# Shaping a minibinder for a methyltransferase type 11 domain-containing protein

Target sequence: MTLQEQFGQIDVYLFDQILRGNISPGMRVVDAGCGGGRNIQYLLREGYQVFGVDVSAEAVAAVRKMASELAPGLSAENFQVARVEAMPFTDEFADVVVCHSVLHFAQDEAQLEAMVRELWRVLRPGGMLFCRLASTIGAVPGMAFEPRGGRRFRMSHGVEWLLVDEALLMELTRTLGGELVDPLKTTVVQRQRCMTTWVLKKKAQQGEERTFVSSGMPALRP

Starting 64-residue minibinder: MTQEELREILEEMVEEYYENGGSPEELGEAFLEYLKKSDDSDDRIFIFQFYRQFEELEKKNNER

Predicted complex (target, then binder):
């Protein structure tokens, strides 16, 4: 098995979080907007508890087939057709939520906020939200971002996306009460788009009581 | 470490792979071991991208 076959097309910035130990085997990982599973293949091979949603029934079927081959112990129901702003998971379900190349499909800021709040709801206290999304951060003169009203732009490759800027991401971070894991990092891709990595930590639960989670001891609140 | 210095190290690893008749799996394991020892996220990302590009080129060279 080549390493390409093992890693597939996993996003390198997501893979770096795995290498740093921020995403570990045994964690529940939700891939919100999972597509055909570019970020799921490696997790399935390495025994993570993987879940995913996508609006495309074809994508979900493809990911379910992939999961049946790579991790036959996982339920096909871990992968469901759903919108990111209305995911079929309970509050604080996941240790890690991944949302890669999805948020720029929001129609406006209201939908973007709804999507982000749903990602946050599903994330447990102390968990990590990993996003990569299109932005205007790092745009250079000559990049053809044609304004379409609000934060929407027609991109040089023909699609229309909602582009965030640094101020919006920092405001969302603040209103969620989250903390950046890393400073915002943006890369220019194919001279057509700026992709920003936005990684947040959700604060551990309030109450100040020491939480015992080892050896089956229940966590107690004051 | 500069990216130029890192590229030189990675190119040497590839040269040793060819000279010693190593398998692609062995080279990949060497790259993974090297990037796991790095303290710097930018270096790890560069190493992984370099390796991915190398594998892509090797696939093209082996296709008929």

The target is a methyltransferase type 11 domain-containing protein. The site covers its N-terminal helical segments, which carry hydrophobic Leu3, Phe7, Val12, Tyr13, Phe15 and Leu19 alongside charged Asp16 and Arg20. It also includes the target's Gly8–Ile10 loop and its Lys185, on a strand.

No experiment stands behind these structures or binding outcomes; all are computed predictions. Each mutant is made from, and compared with, the baseline, meaning the best design so far. Residues below belong to the binder unless marked as the target's.

## Helix 3 and its neighbors

Problem: How does Phe48Asp/Glu55Asp, in helix 3, compare with the starting design?

Solution: It is predicted to bind far more weakly, with no reliable placement on the target. Phe48 originally rests against target Phe7, Val12 and Phe15, while Glu55 hydrogen-bonds to the backbone of target Leu3 and Gln4. Burying a charge among hydrophobic groups is probably costly, and shortening residue 55 may add to the damage.

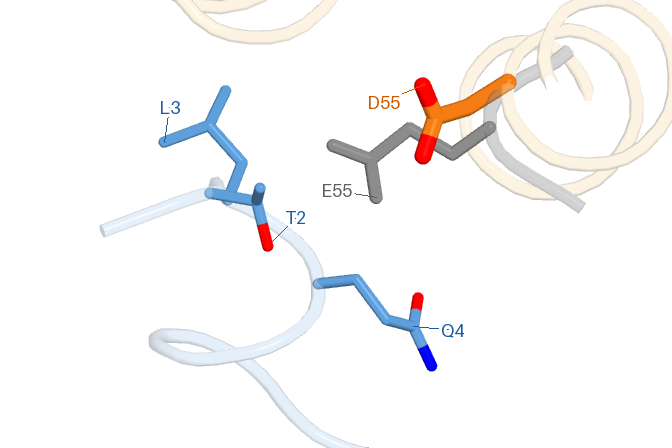
Glu55Asp is overlaid on the baseline pose near target Thr2, Leu3 and Gln4, with the old side chain gray, the new one orange and target residues blue. Only one of the repeated predictions is pictured each time, with dashes for its possible hydrogen bonds; the text follows the consensus of the predictions, so the two can differ.

Problem: What follows from Ile45Ala/Phe48Ile/Tyr51Arg, on the same helix?

Solution: The modelled interaction gets much weaker, and its geometry becomes uncertain. In the baseline, Ile45 meets target Val12, Tyr13 and Asp16, and Tyr51 lies against target Leu3. Shrinking residues 45 and 48 plausibly leaves hydrophobic surface uncovered, though no swap is tested alone.

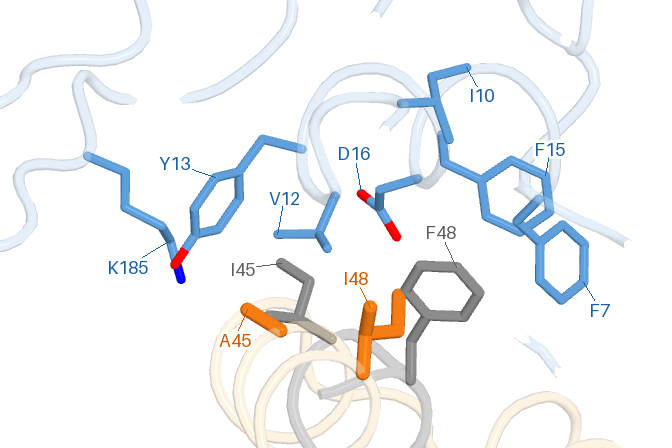
Phe48Ile and Ile45Ala appear with target Phe7, Val12, Tyr13 and Phe15.

Problem: Does Leu32Glu/Ser41Ala, spanning helices 2 and 3, help or hurt?

Solution: The pair is expected to hurt badly, and no convincing complex emerges. Glutamate puts a charge where Leu32 touched target Leu3 and Phe7. Alanine lacks the hydroxyl with which Ser41 hydrogen-bonded to target Asp16. Either change could be responsible.

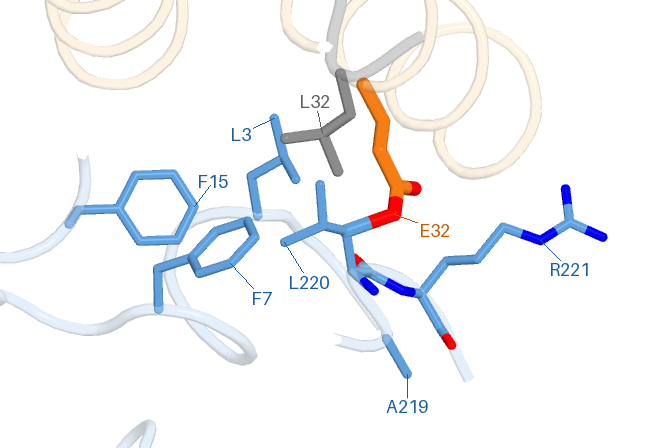
Leu32Glu is shown with target Leu3, Phe7 and Phe15.

Problem: Across the same two helices, how does Glu25Asp/Arg44Lys/Tyr51Phe fare?

Solution: It comes out far behind in the prediction. Baseline Glu25 only grazes target Met1 and Thr2, whereas Arg44 forms a salt bridge with target Asp16. Lysine keeps the charge but may miss arginine's hydrogen-bond geometry, and Phe51 drops a hydroxyl near target Leu3. With no dependable bound structure, the size of the loss remains unexplained.

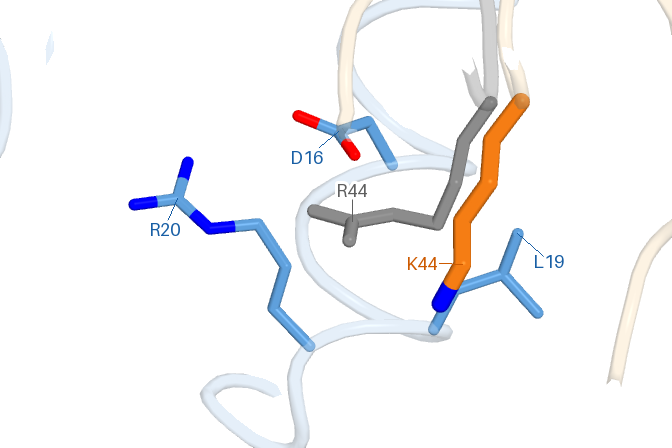
Arg44Lys is drawn beside target Asp16, Leu19 and Arg20.

Problem: What happens with Glu25Leu/Ile45Gln/Phe48Asn?

Solution: This mutant is computed to be strongly unfavorable and cannot be placed with confidence. Polar amides replace both hydrophobic side chains at 45 and 48, probably spoiling the packing around target Val12. The effect of Leu25 at the rim cannot be separated out.

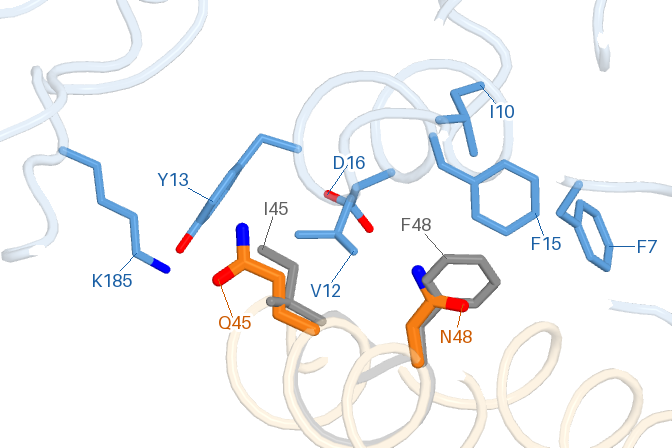
Phe48Asn and Ile45Gln are superimposed on the baseline pose near target Phe7, Val12, Tyr13 and Phe15.

## The helix 2 flank

Problem: Where does Leu35Met/Tyr51Gln, with one swap each in helices 2 and 3, stand?

Solution: It is predicted to bind more tightly, and both swaps enter the baseline. Met35 touches target Leu19 as leucine did, and Gln51 keeps tyrosine's contact with target Leu3. Flexible side chains may fit these spots more comfortably, but the unchanged partners do not explain the gain.

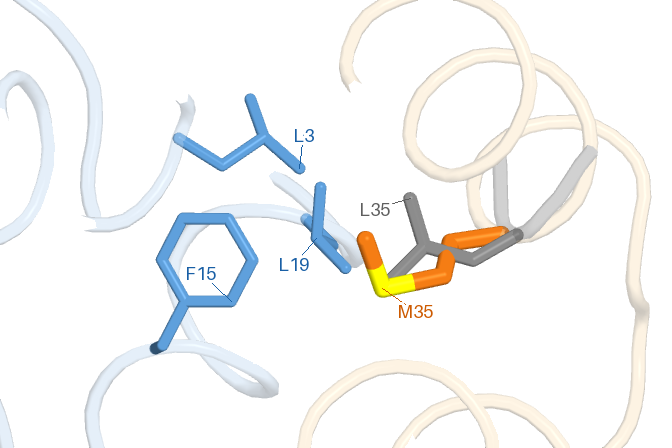
Leu35Met appears with target Leu3, Phe15 and Leu19.

Problem: How does Glu25Tyr/Gly28Arg/Ser41Lys compare with this new baseline?

Solution: The modelled interaction gets far weaker, leaving no trustworthy arrangement. In this baseline, Glu25 hydrogen-bonds to the backbone of target Met1, Gly28 brushes target Leu3, and Ser41 bonds to target Asp16. The larger replacements may disrupt those bonds or crowd the target's N-terminus.

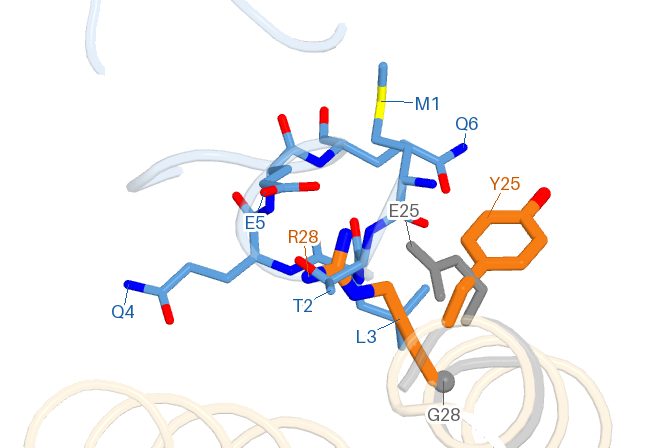
Glu25Tyr and Gly28Arg are laid onto the baseline pose beside target Met1 through Gln6.

## Along the face of helix 3

Problem: What does Arg44Trp/Phe48Ile do?

Solution: It falls far behind in the prediction, with its position unresolved. Tryptophan cannot reproduce the salt bridge from Arg44 to target Asp16, even if it could keep the contact with target Leu19. Isoleucine is hydrophobic but may cover target Phe7, Val12 and Phe15 less well than a flat ring.

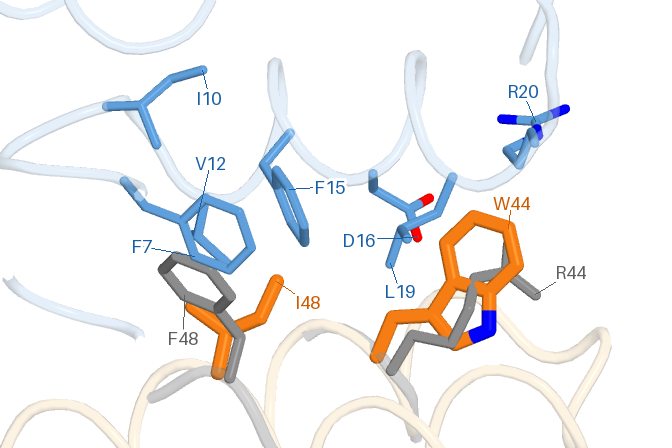
Phe48Ile and Arg44Trp are overlaid on the baseline pose with target Phe7, Phe15, Asp16 and Leu19.

Problem: Is Arg44Leu/Arg52Lys/Glu55Arg favorable or unfavorable?

Solution: It is computed to be highly unfavorable, and no clear binding mode survives. Leu44 cannot pair with target Asp16. Lys52 replaces an arginine that hydrogen-bonds to the backbone of target Gly8 and Ile10, and Arg55 puts a donor where glutamate accepted backbone bonds from target Leu3 and Gln4. Several polar anchors probably fail together.

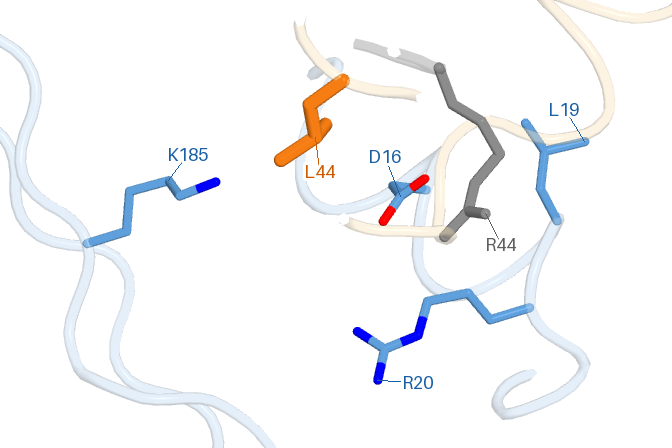
Arg44Leu is set on the baseline pose near target Asp16, Leu19, Arg20 and Lys185.

Problem: What is the effect of Gly28Ile/Phe48Met?

Solution: Much weaker binding is predicted, without a credible docked structure. Methionine may not match the ring's fit against target Phe7, Val12 and Phe15. Alternatively, branched Ile28 on helix 2 may need more room than exists beside target Leu3.

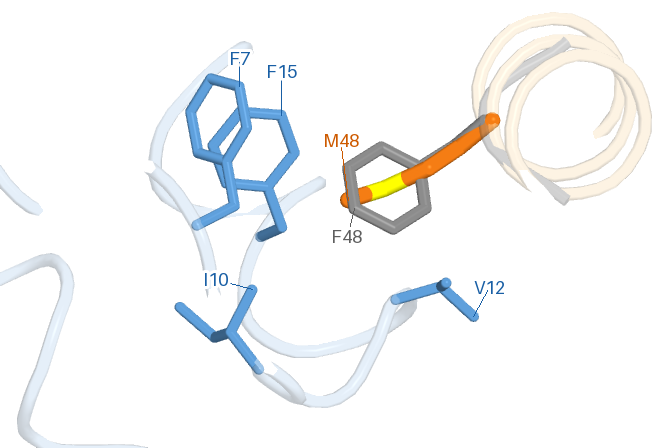
Phe48Met is shown among target Phe7, Ile10, Val12 and Phe15.

Problem: How does the interface respond to Gln49Phe/Arg52Lys?

Solution: These swaps are expected to hurt greatly, and the new contacts are too uncertain to read. Gln49 lay against target Val12, where a ring might be too bulky. Lysine's single amino group may also struggle to bridge the backbone of target Gly8 and Ile10 as arginine's broad guanidinium does.

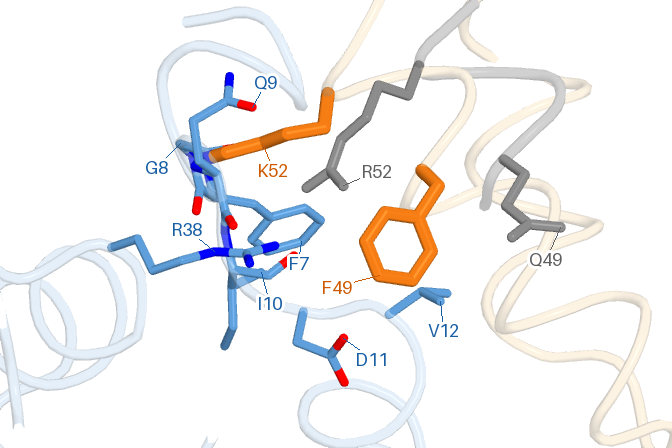
Arg52Lys and Gln49Phe are superimposed on the baseline pose beside target Phe7 through Val12.

Problem: Ile45Val/Glu55Asp removes one carbon from each side chain. What results?

Solution: The modelled interaction gets weaker, though the binder still docks. Val45 keeps target Val12 and Tyr13 but loses target Asp16. Asp55 only skims target Gln4, giving up the backbone hydrogen bonds to target Leu3 and Gln4. Their loss is a plausible cause, suggesting that reach matters even when charge is conserved.

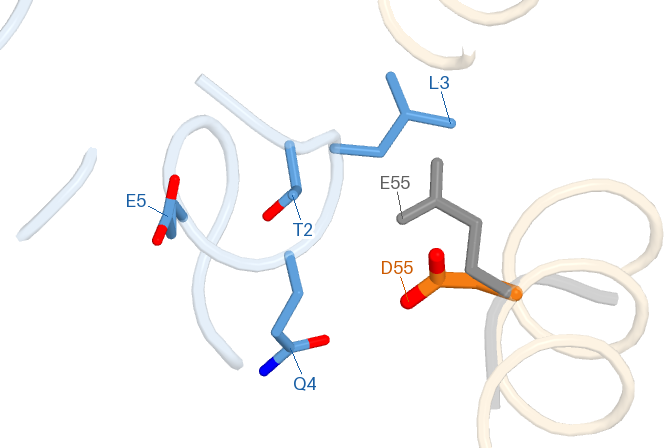
Glu55Asp is drawn with target Thr2, Leu3, Gln4 and Glu5.

Problem: Does Ile45Tyr/Gln49Met come out ahead or behind?

Solution: The prediction puts it far behind, with no settled orientation. Both original side chains touch target Val12. Tyrosine may overfill the space by target Tyr13 and Asp16, although Met49 could contribute too.

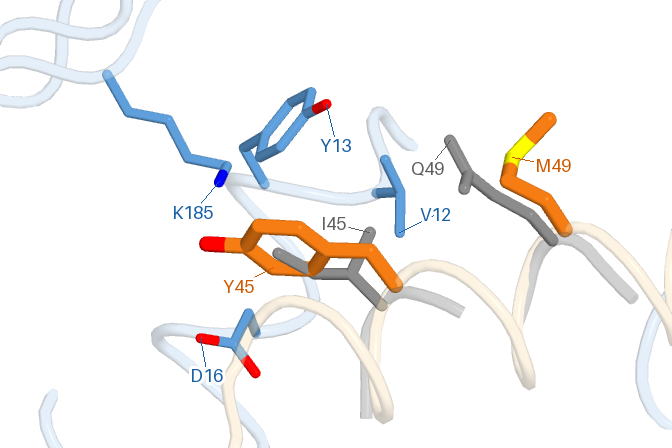
Ile45Tyr and Gln49Met appear with target Val12, Tyr13, Asp16 and Lys185.

## Beside the target's N-terminus

Problem: Tyr18Lys/Gly28Ser/Ser38Thr changes helix 1, helix 2 and a loop, respectively. How does it fare?

Solution: It is predicted to bind far more tightly and becomes the baseline. Where glycine hardly reached target Leu3, Ser28 nestles against target Thr2 and Leu3 and hydrogen-bonds to the latter's backbone. Elsewhere, Lys36 takes over target Leu19 from Met35, Phe48 gains target Ile10, Glu55 gains target Thr2, and Ser41 loses its bond to target Asp16. Positions 18 and 38 make no lasting target contact before or after, so Ser28 is the likeliest contributor, but no mutant isolates it.

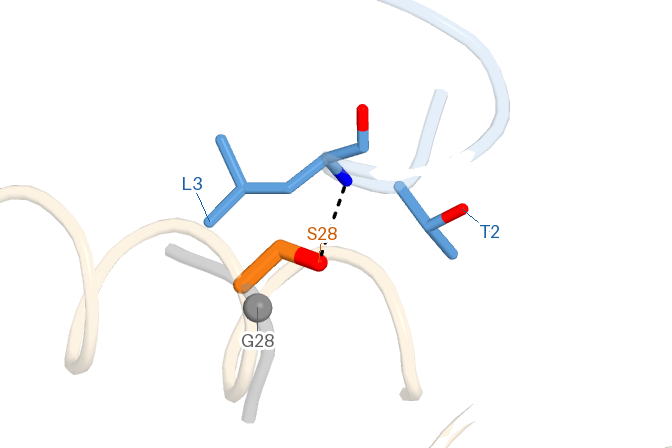
Gly28Ser is shown beside target Thr2 and Leu3.

Problem: What does Asn20Lys/Ser28Ile/Arg52Trp, with a swap in each of helices 1, 2 and 3, do to this baseline?

Solution: It is computed to be very unfavorable, and the complex is no longer well defined. Ile28 lacks serine's hydroxyl beside target Leu3. Trp52 is unlikely to reproduce arginine's bonds to target Gly8 and Ile10 or its fit against target Gln9. Asn20 had no persistent target contact, so that swap probably matters less.

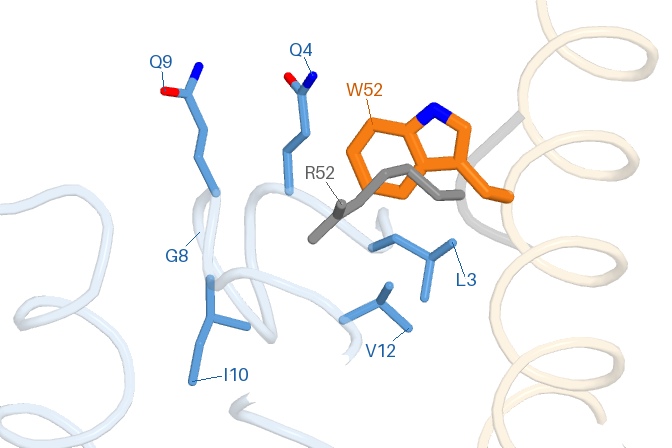
Arg52Trp is drawn with target Gly8, Gln9, Ile10 and Val12.

## The whole interface

The best design carries Tyr18Lys/Gly28Ser/Leu35Met/Ser38Thr/Tyr51Gln. It comes out far ahead of the start in the prediction, with a confidently modelled interface.

Final sequence: MTQEELREILEEMVEEYKENGGSPEELSEAFLEYMKKTDDSDDRIFIFQFQRQFEELEKKNNER

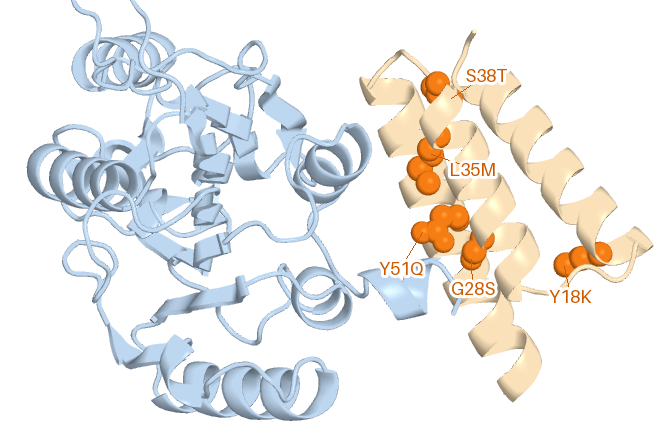
The final complex shows the target in pale blue, the binder in pale orange and side chains that differ from the start as orange spheres.

The predictions favor a hydrophobic center on helix 3, with aromatic Phe48 against target Ile10, Val12 and Phe15, and branched Ile45 against target Val12 and Tyr13. Charged side chains surround it. Asp42 and Arg44 form salt bridges with target Lys185 and Asp16, respectively, while Arg52 bonds to the target loop's backbone and Glu55 reaches target Thr2 and Gln4.

On the flanks, they favor a small hydrogen-bonding serine at 28, methionine at 35 against target Phe15, lysine at 36 against target Leu19, and glutamine at 51 beside target Leu3.

Because every mutant combines swaps, advice about single positions is an inference. With that caveat, the predictions argue against replacing the ring at 48, resizing residue 45 or making it polar, putting bulk at 28, and adding charge against hydrophobic surface. They also favor keeping arginine over lysine at 44 and 52, and glutamate over aspartate at 55, since this target appears to need reach and hydrogen-bond geometry as well as matching charge.